# Antibody Fv design against a Nitrospira nucleotidyltransferase domain-containing protein

Target sequence: MKNSPWPTEETMMLDHGLSEHQLQVIKETLERFAPAVESVSVFGSRATGAYKSYSDIDLVLYGDLDEETIDRLWTCFQESNLPYKVDIAAYNLVKHPPLKEHIDRFAKPLFLK

Starting Fv, numbered sequentially along each chain: VH: EVKLVESEGGLVQPGSSMKFSCTASGFTFSDSWMAWVRQVPGKGLEWVANISGSGSSTDYLDSLKSRFIISRDNAKNILYLQMSSLKSEDTATYYCARLTYFVPFDYWGQGTTLTVSS VL: DIVMTQSQKFMSTSVGDRVSVTCKASQNIRNYLAWYQQKPGQSPKALIYSASRRASGVPDRFTGSGSGTDFTLTINNVQSEDLAYFCQQSYSLPYTFGGGTKLEIK

This is the structural model for those sequences.
């Protein structure tokens, strides 16, 4: 292979398989019900590109979050118009080492600044 | 596809040492967390230890931490459990298992029996 | 440590029945719960993960439900080979298992 700079894919759009409308639903839900969230990333198959049409949306939330906030968000997403199940992890509450390692290695920001 | 095969079990006396190995195939071994889980006769399953894909992180059941060592050889695709100062309560079937980020133990070996008896 | 309780050690049933196996966690484990089947002389087989998601190749007669502390494995159309079921939490270390539920099929 040639030179040290590999072709940098210009600002690669993450292929998570979600529409702009579905992303907006996620963003608005987080803004309304979880103001302590500092950022959100996708993990699992939608972060790696291995998702299928029926795959769940696996979100990791960064910020000083508690279990009550996660339970409330879970309910909000169940009541939303999203066509997929939304699973939510609060990064500061992850206590399962393989999950923490997966998030550290593979999670991708869902929204760019 | 995924296959986990534990080494032969044995009968040992209290105070002895024993080492089990588990040969893995059908997946990228070095990318996977692995674990040992044991099943005591007439009782339930008990998690023993886990180890990260690189081997840099390990976790143990607290009561076993001073006597059991989990390790791996990623060049050979082998998981190990070194057991020392064995006691009669260590008598069990030992399973090699793969551990994933959503789950638990998604693939298990066939198991190997350790008997610790005078 | 998180204690996983399966209060029904044995359940009598017949081929074709619908049964529910219950599991209770001593604290909130959200959906970090798995169900396993174990046949005599065999190692455990993963059935359900994340409380309600079926593992690859598991027939849809197995369904998992619940969250928090109370979980149920529902088995429709019980078959003669359906023998023992264990729950397990992966919320935090140490990972812990229920004591198991054995089906006695007449």
């Amino acid at each position: 292979m040639k030179n040290s700079p590999w072709p940098t894919e210009e600002t690669m759009m993450l292929d998570h398989g979600l529409s702009e409308h579905q992303l907006q639903v996620i963003k608005e839900t987080l803004e309304r019900f979880a103001p302590a969230v500092e950022s959100v990333s996708v993990f699992g198959s939608r972060a790696t590109g291995a998702y299928k049409s029926y795959s769940d949306i696996d979100l990791v939330l960064y910020g000083d979050l508690d279990e009550e906030t996660i339970d409330r968000l879970w309910t909000c997403f169940q009541e939303s118009n999203l066509p997929y199940k939304v699973d939510i992890a609060a990064y500061n509450l992850v206590k399962h080492p393989p999950l923490k390692e997966h998030i550290d290695r593979f999670a991708k920001p869902l929204f760019l600044k | 596809e995924v296959k986990l095969v534990e080494s032969e079990g044995g009968l040992v006396q209290p105070g002895s040492s024993m080492k089990f190995s588990c040969t893995a195939s059908g997946f990228t071994f070095s990318d996977s967390w692995m674990a040992w889980v044991r099943q005591v006769p007439g009782k339930g399953l008990e998690w023993v230890a886990n180890i990260s894909g690189s081997g840099s992180s390990t976790d143990y059941l607290d009561s076993l931490k001073s006597r059991f060592i989990i390790s791996r050889d990623n060049a050979k695709n082998i998981l190990y459990l070194q057991m020392s100062s064995l006691k009669s309560e260590d008598t069990a079937t030992y399973y090699c298992a793969r551990l994933t980020y959503f789950v638990p133990f998604d693939y298990w070996g066939q198991g190997t029996t350790l008997t610790v008896s005078s | 440590d998180i204690v996983m309780t399966q209060s029904q050690k044995f359940m009598s049933t017949s081929v074709g029945d619908r049964v529910s196996v219950t599991c209770k966690a001593s604290q909130n484990i959200r959906n970090y719960l798995a169900w396993y089947q174990q046949k005599p002389g065999q190692s455990p087989k993963a059935l359900i993960y994340s409380a309600s998601r079926r593992a690859s190749g598991v027939p849809d007669r197995f369904t998992g439900s619940g969250s928090g502390t109370d979980f149920t494995l529902t088995i429709n159309n019980v078959q003669s080979e359906d023998l023992a079921y264990f729950c397990q939490q992966s919320y935090s270390l140490p990972y812990t298992f229920g004591g198991g539920t054995k089906l006695e099929i007449k």

All structures and outcomes were computed, and none was confirmed by experiment.

## Variant 1

Relative to the parent sequence, VH V103→W with VL L93→F was predicted to bind worse. VH position 103 in CDR-H3 had no steady target contact with either side chain, and VL F93 in CDR-L3 rested against target P97 as the leucine had. These contacts did not explain the loss.

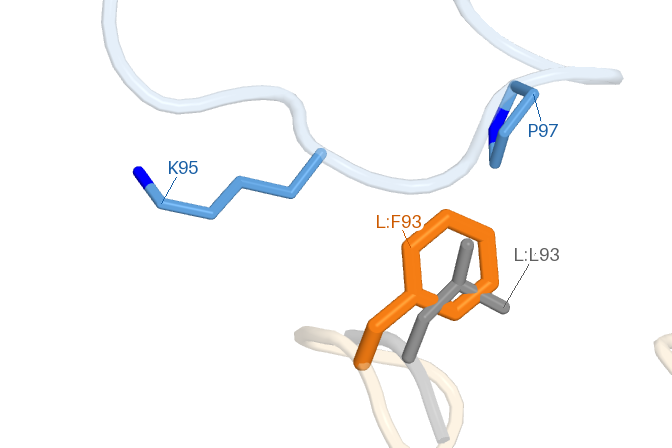
VL L93→F near target K95 and P97, with the old side chain gray, the new one orange and target residues blue. Throughout, dashed lines are the polar contacts of just the one model drawn; only those that persist from model to model count as bonds in the text.

## Variant 2

Introducing VH Y101→L and VL S92→P produced a large predicted loss in binding. The variant could not be placed reliably. VH Y101 in CDR-H3 had lain against target G44, P98, L99 and H102, and VL S92 against target K95. Leucine may have covered too little surface, or proline may have strained CDR-L3.

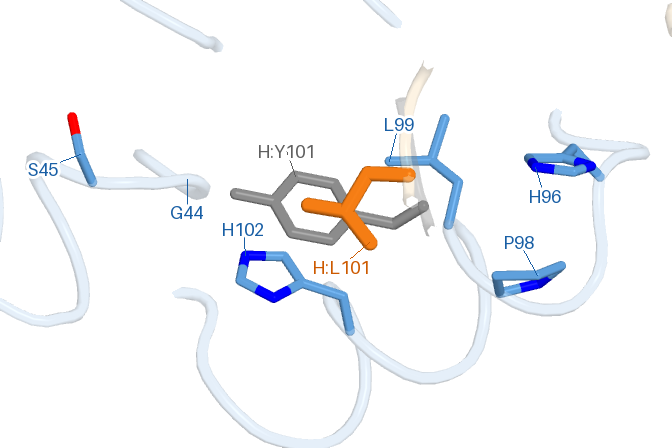
VH Y101→L with target G44, P98, L99 and H102.

## Variant 3

For VH V103→I with VL Y91→F and S92→Y, predicted affinity declined sharply, and the binding mode became uncertain. Phenylalanine lacked the hydroxyl that had hydrogen-bonded VL Y91 to target E67, while tyrosine added bulk beside target K95. Neither effect was isolated.

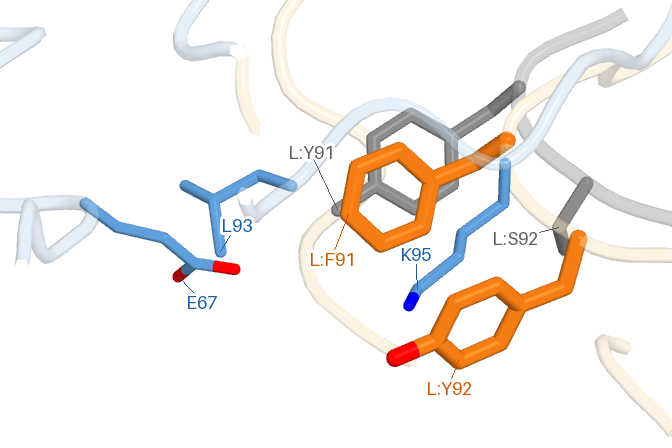
VL Y91→F and S92→Y near target E67, L93 and K95.

## Variant 4

With VL R30→P and R53→S, the Fv was expected to bind about as well as the parent sequence, which was retained. In CDR-L1, proline gave up the salt bridge to target E67 but touched E67 and I70, and VL N28 also reached E67. In CDR-L2, serine traded salt bridges to target D56, D58 and D87 for hydrogen bonds to D56 and K85. The new contacts may have offset the lost charge pairing.

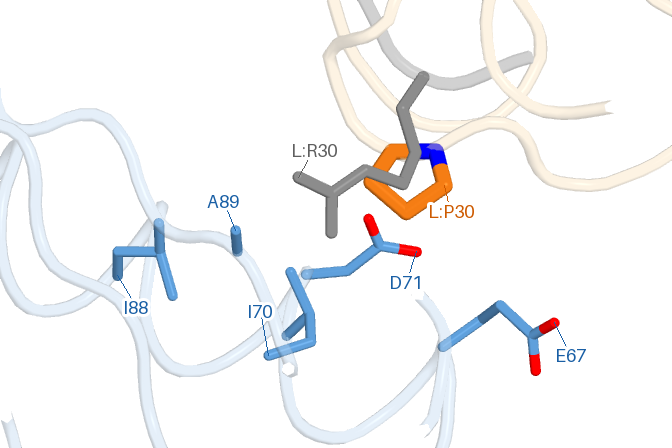
VL R30→P beside target E67, I70 and D71.

## Variant 5

Combining VH W33→S with VL R30→N and L93→P produced a large loss in modelled binding and left the placement unresolved. VH W33 in CDR-H1 had covered target P97, P98 and E101 and hydrogen-bonded to E101, a span serine could hardly match. The VL edits also removed the charge facing target E67 and the leucine against target P97.

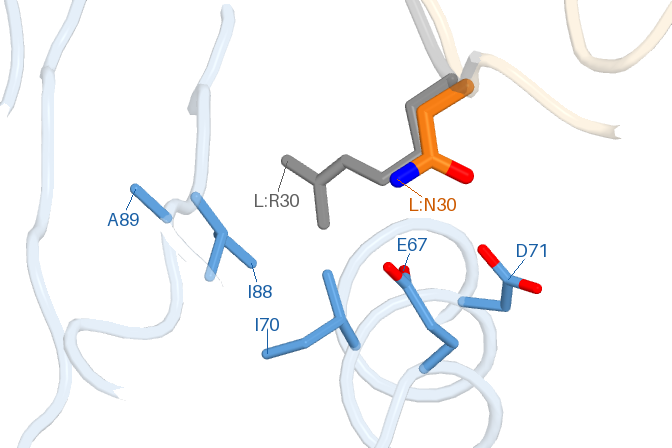
VL R30→N, laid onto the parent's pose, near target E67 and I70.

## Variant 6

For VH L99→T with Y101→L, expected affinity fell steeply. VH T99 kept contact with target P98 but lost H96. VH L101 kept target L99 and H102 and gained F43, but lost G44 and P98. The smaller CDR-H3 side chains apparently fitted the helix around target P98 less closely.

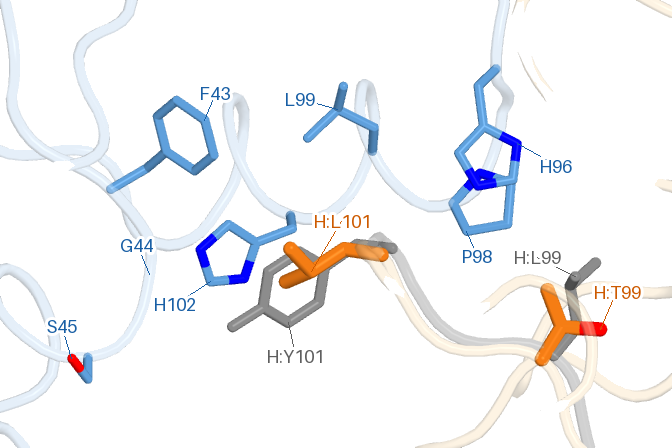
VH Y101→L and L99→T with target F43, H96, P98 and H102.

## Variant 7

The Fv carrying VH D31→G, L99→Y and Y101→G was predicted to bind far worse than the parent sequence, and no dependable complex emerged. VH D31 had made no steady contact. Glycine at VH 101 removed the ring lying against target P98, L99 and H102, and a tyrosine at VH 99 evidently did not make up for it.

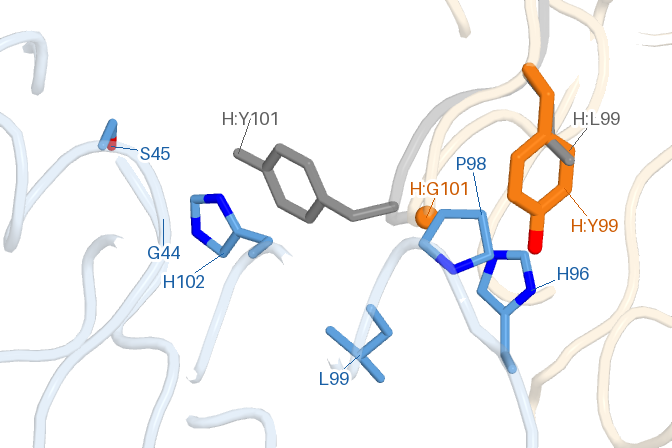
VH Y101→G and L99→Y, overlaid on the parent's pose, near target H96, P98 and H102.

## Variant 8

Introducing VH S52→Y and VL Y91→V produced a large computed loss in binding, with no trustworthy placement. VH S52 in CDR-H2 had only grazed target E101, so tyrosine may have crowded that edge. Valine could not preserve the hydrogen bond from VL Y91 to target E67.

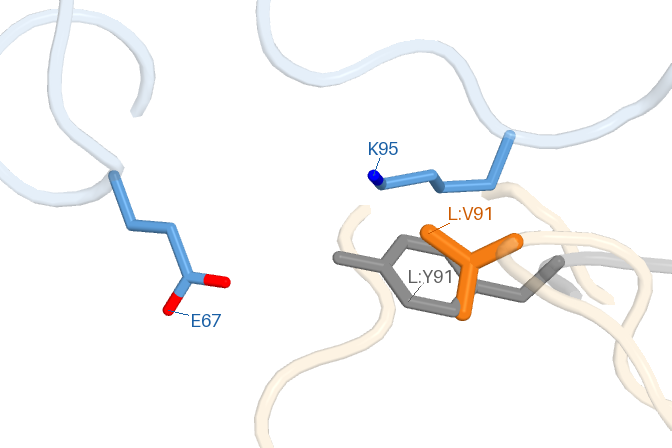
VL Y91→V near target E67 and K95.

## Variant 9

For VH Y101→D with VL Y32→F and R53→L, predicted affinity dropped greatly, and the Fv's position was uncertain. Aspartate introduced a charge where the tyrosine had met a largely nonpolar surface. Leucine could not form salt bridges to the target aspartates, while VL F32 retained the ring that had touched target L99.

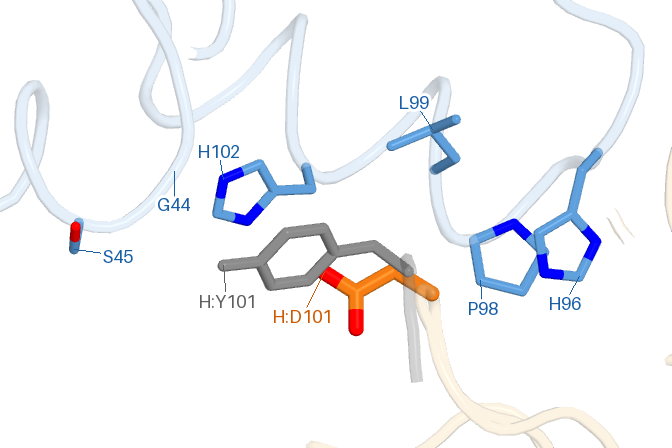
VH Y101→D with target G44, P98, L99 and H102.

## Variant 10

Relative to the parent sequence, VH T100→A with VL N31→Y and L93→P was predicted to bind better, and all three edits were carried forward. VL N31 in CDR-L1 had only brushed target D87. Tyrosine lay against target W74, D87 and I88 and hydrogen-bonded to the I88 backbone, making it the likeliest contributor, though it was not tested alone.

VH A100 kept the backbone hydrogen bond to target H96. VL P93 left target P97 and lightly touched K95, and contact with target G44 passed from VH Y101 to F102.

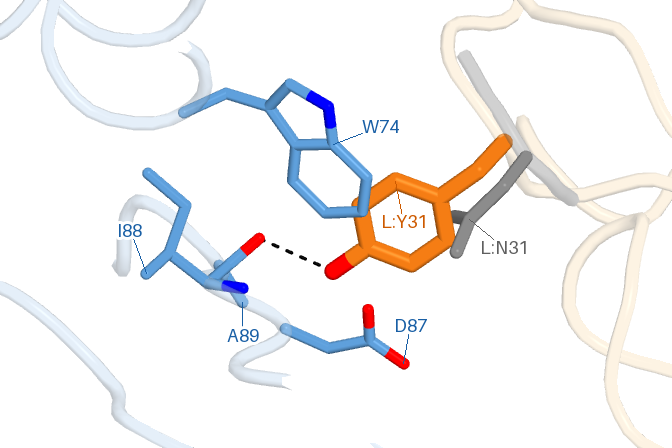
VL N31→Y with target W74, D87 and I88.

## Variant 11

Introducing VH F102→L and VL Y91→W produced a predicted gain in binding, and both joined the parent sequence. Yet leucine only skimmed target F43 and D58, where phenylalanine had packed, and tryptophan replaced the hydrogen bond to target E67 with faint contacts to E67, L93 and K95.

The gain may have come from adjustments elsewhere. VH Y101 regained target G44, VL R30 added a salt bridge to target D71, and VL S50 formed a backbone hydrogen bond to target K85, although VL S92 lost target K95.

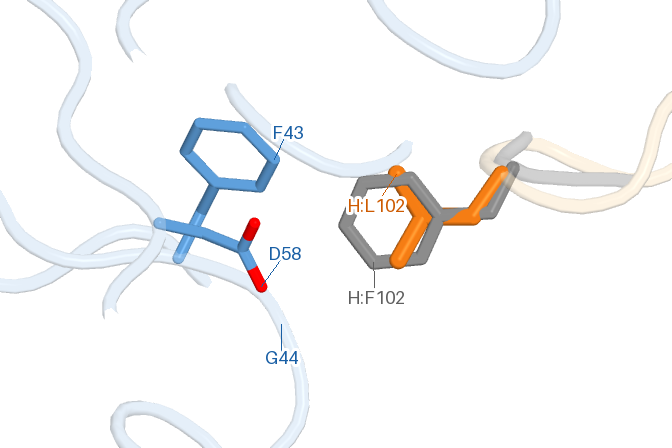
VH F102→L near target F43, G44 and D58.

## Variant 12

For VH Y101→T with VL S50→N, modelled affinity declined. Threonine held target L99 and H102 but lost G44 and P98. Asparagine in CDR-L2 kept the backbone hydrogen bond to target K85 and added a hydrogen bond to D87. VH W33 gained packing with target E101, while VL Y31 lost it with target I88. The missing tyrosine ring plausibly outweighed the additions.

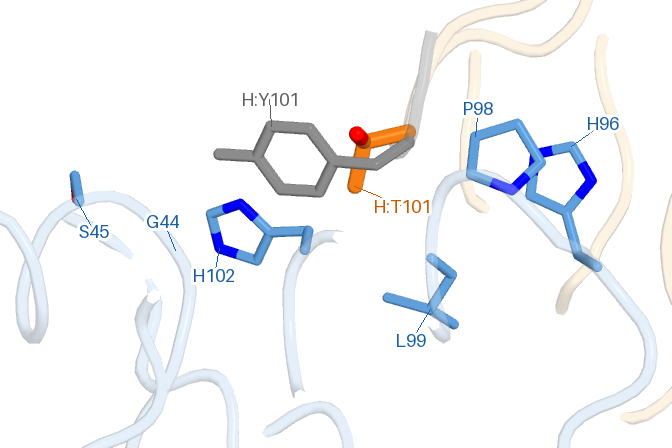
VH Y101→T with target G44, P98, L99 and H102.

## Variant 13

With VL Y32→W and R53→S, the Fv was expected to bind much like the parent sequence, which stayed unchanged. Tryptophan sat more firmly against target A89 and L99 than tyrosine had. Serine again replaced the salt bridges with hydrogen bonds to target D56 and K85. Arginine had been close to the like charge of K85, which may have limited its value.

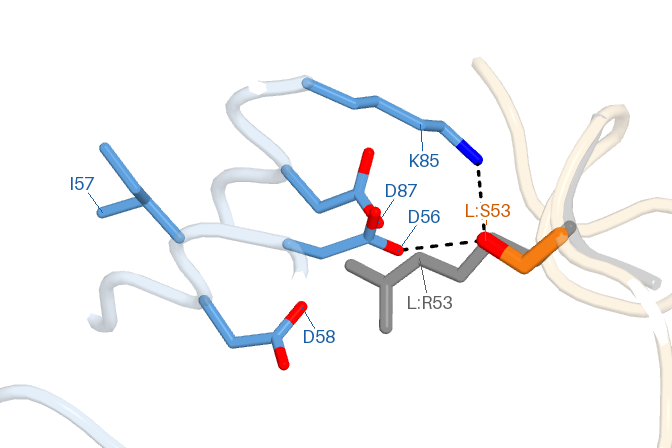
VL R53→S among target D56, D58, K85 and D87.

## Variant 14

Introducing VH V103→I and VL Y32→F produced a gain in expected binding, and both edits were kept. VH I103, like the valine, made no steady target contact. VL Y32 had grazed target I88, A89 and L99, whereas phenylalanine grazed only L99. The contacts offered no clear explanation.

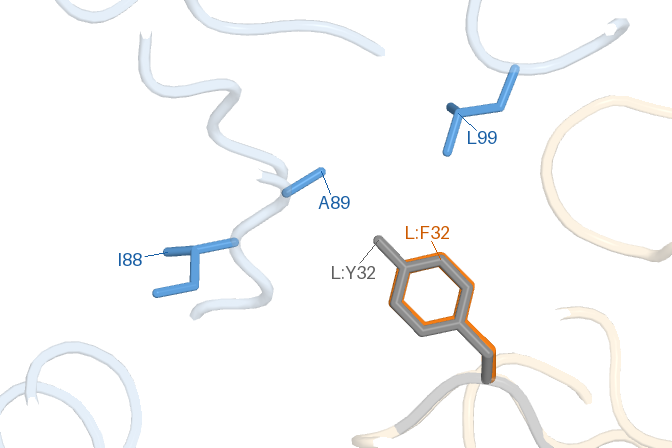
VL Y32→F near target I88, A89 and L99.

## Variant 15

For VL R30→K with S90→T, predicted affinity declined sharply, so neither was kept. Lysine preserved the salt bridges to target E67 and D71, with packing shifted from E67 to I70 and D71. Threonine in CDR-L3 touched target H96 as lightly as serine had. Contact with target K95 moved from VL P93 to S92. These modest shifts did not account for so large a loss.

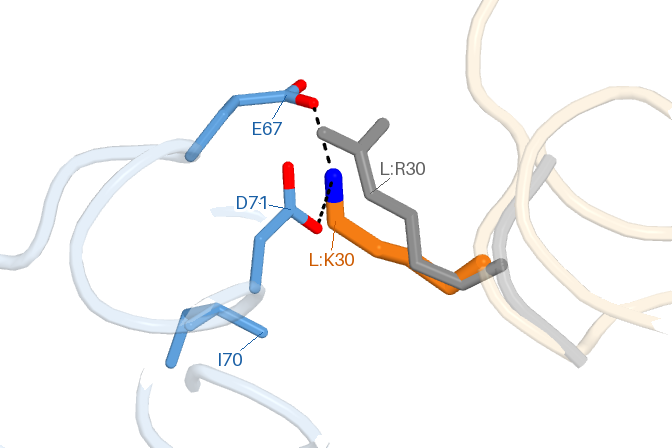
VL R30→K beside target E67, I70 and D71.

## Final sequence

Variant 14 was the best design, with a confidently modelled interface and far better predicted binding than the start. It carried VH T100→A, F102→L and V103→I, and VL N31→Y, Y32→F, Y91→W and L93→P.

Final Fv: VH: EVKLVESEGGLVQPGSSMKFSCTASGFTFSDSWMAWVRQVPGKGLEWVANISGSGSSTDYLDSLKSRFIISRDNAKNILYLQMSSLKSEDTATYYCARLAYLIPFDYWGQGTTLTVSS VL: DIVMTQSQKFMSTSVGDRVSVTCKASQNIRYFLAWYQQKPGQSPKALIYSASRRASGVPDRFTGSGSGTDFTLTINNVQSEDLAYFCQQSWSPPYTFGGGTKLEIK

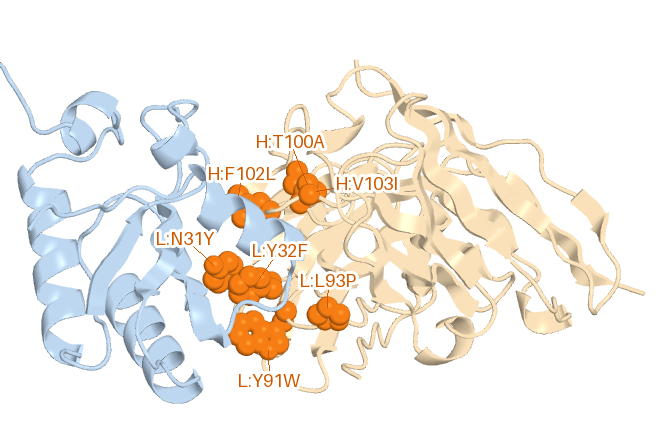
The final complex, with the target pale blue, the Fv pale orange and side chains differing from the start as orange spheres.

## What the predictions favored

The predictions favored large aromatic and nonpolar side chains over target H96 to H102: VH W33, L99 and Y101, with VL Y95 hydrogen-bonding to target H96. VH 100 bonded through its backbone, so alanine sufficed. A tyrosine at VL 31 extended the interface to target D87 and I88.

VL R30 paired with target E67 and D71, and VL R53 with target D56, D58 and D87, although serine at VL 53 was tolerated in both variants carrying it.

The predictions argued most consistently against shrinking VH Y101. Every variant replacing it fared worse, though each included other edits. One variant each also cautioned against shrinking VH W33 and against combining VL R30→K with S90→T, however conservative that pair looked.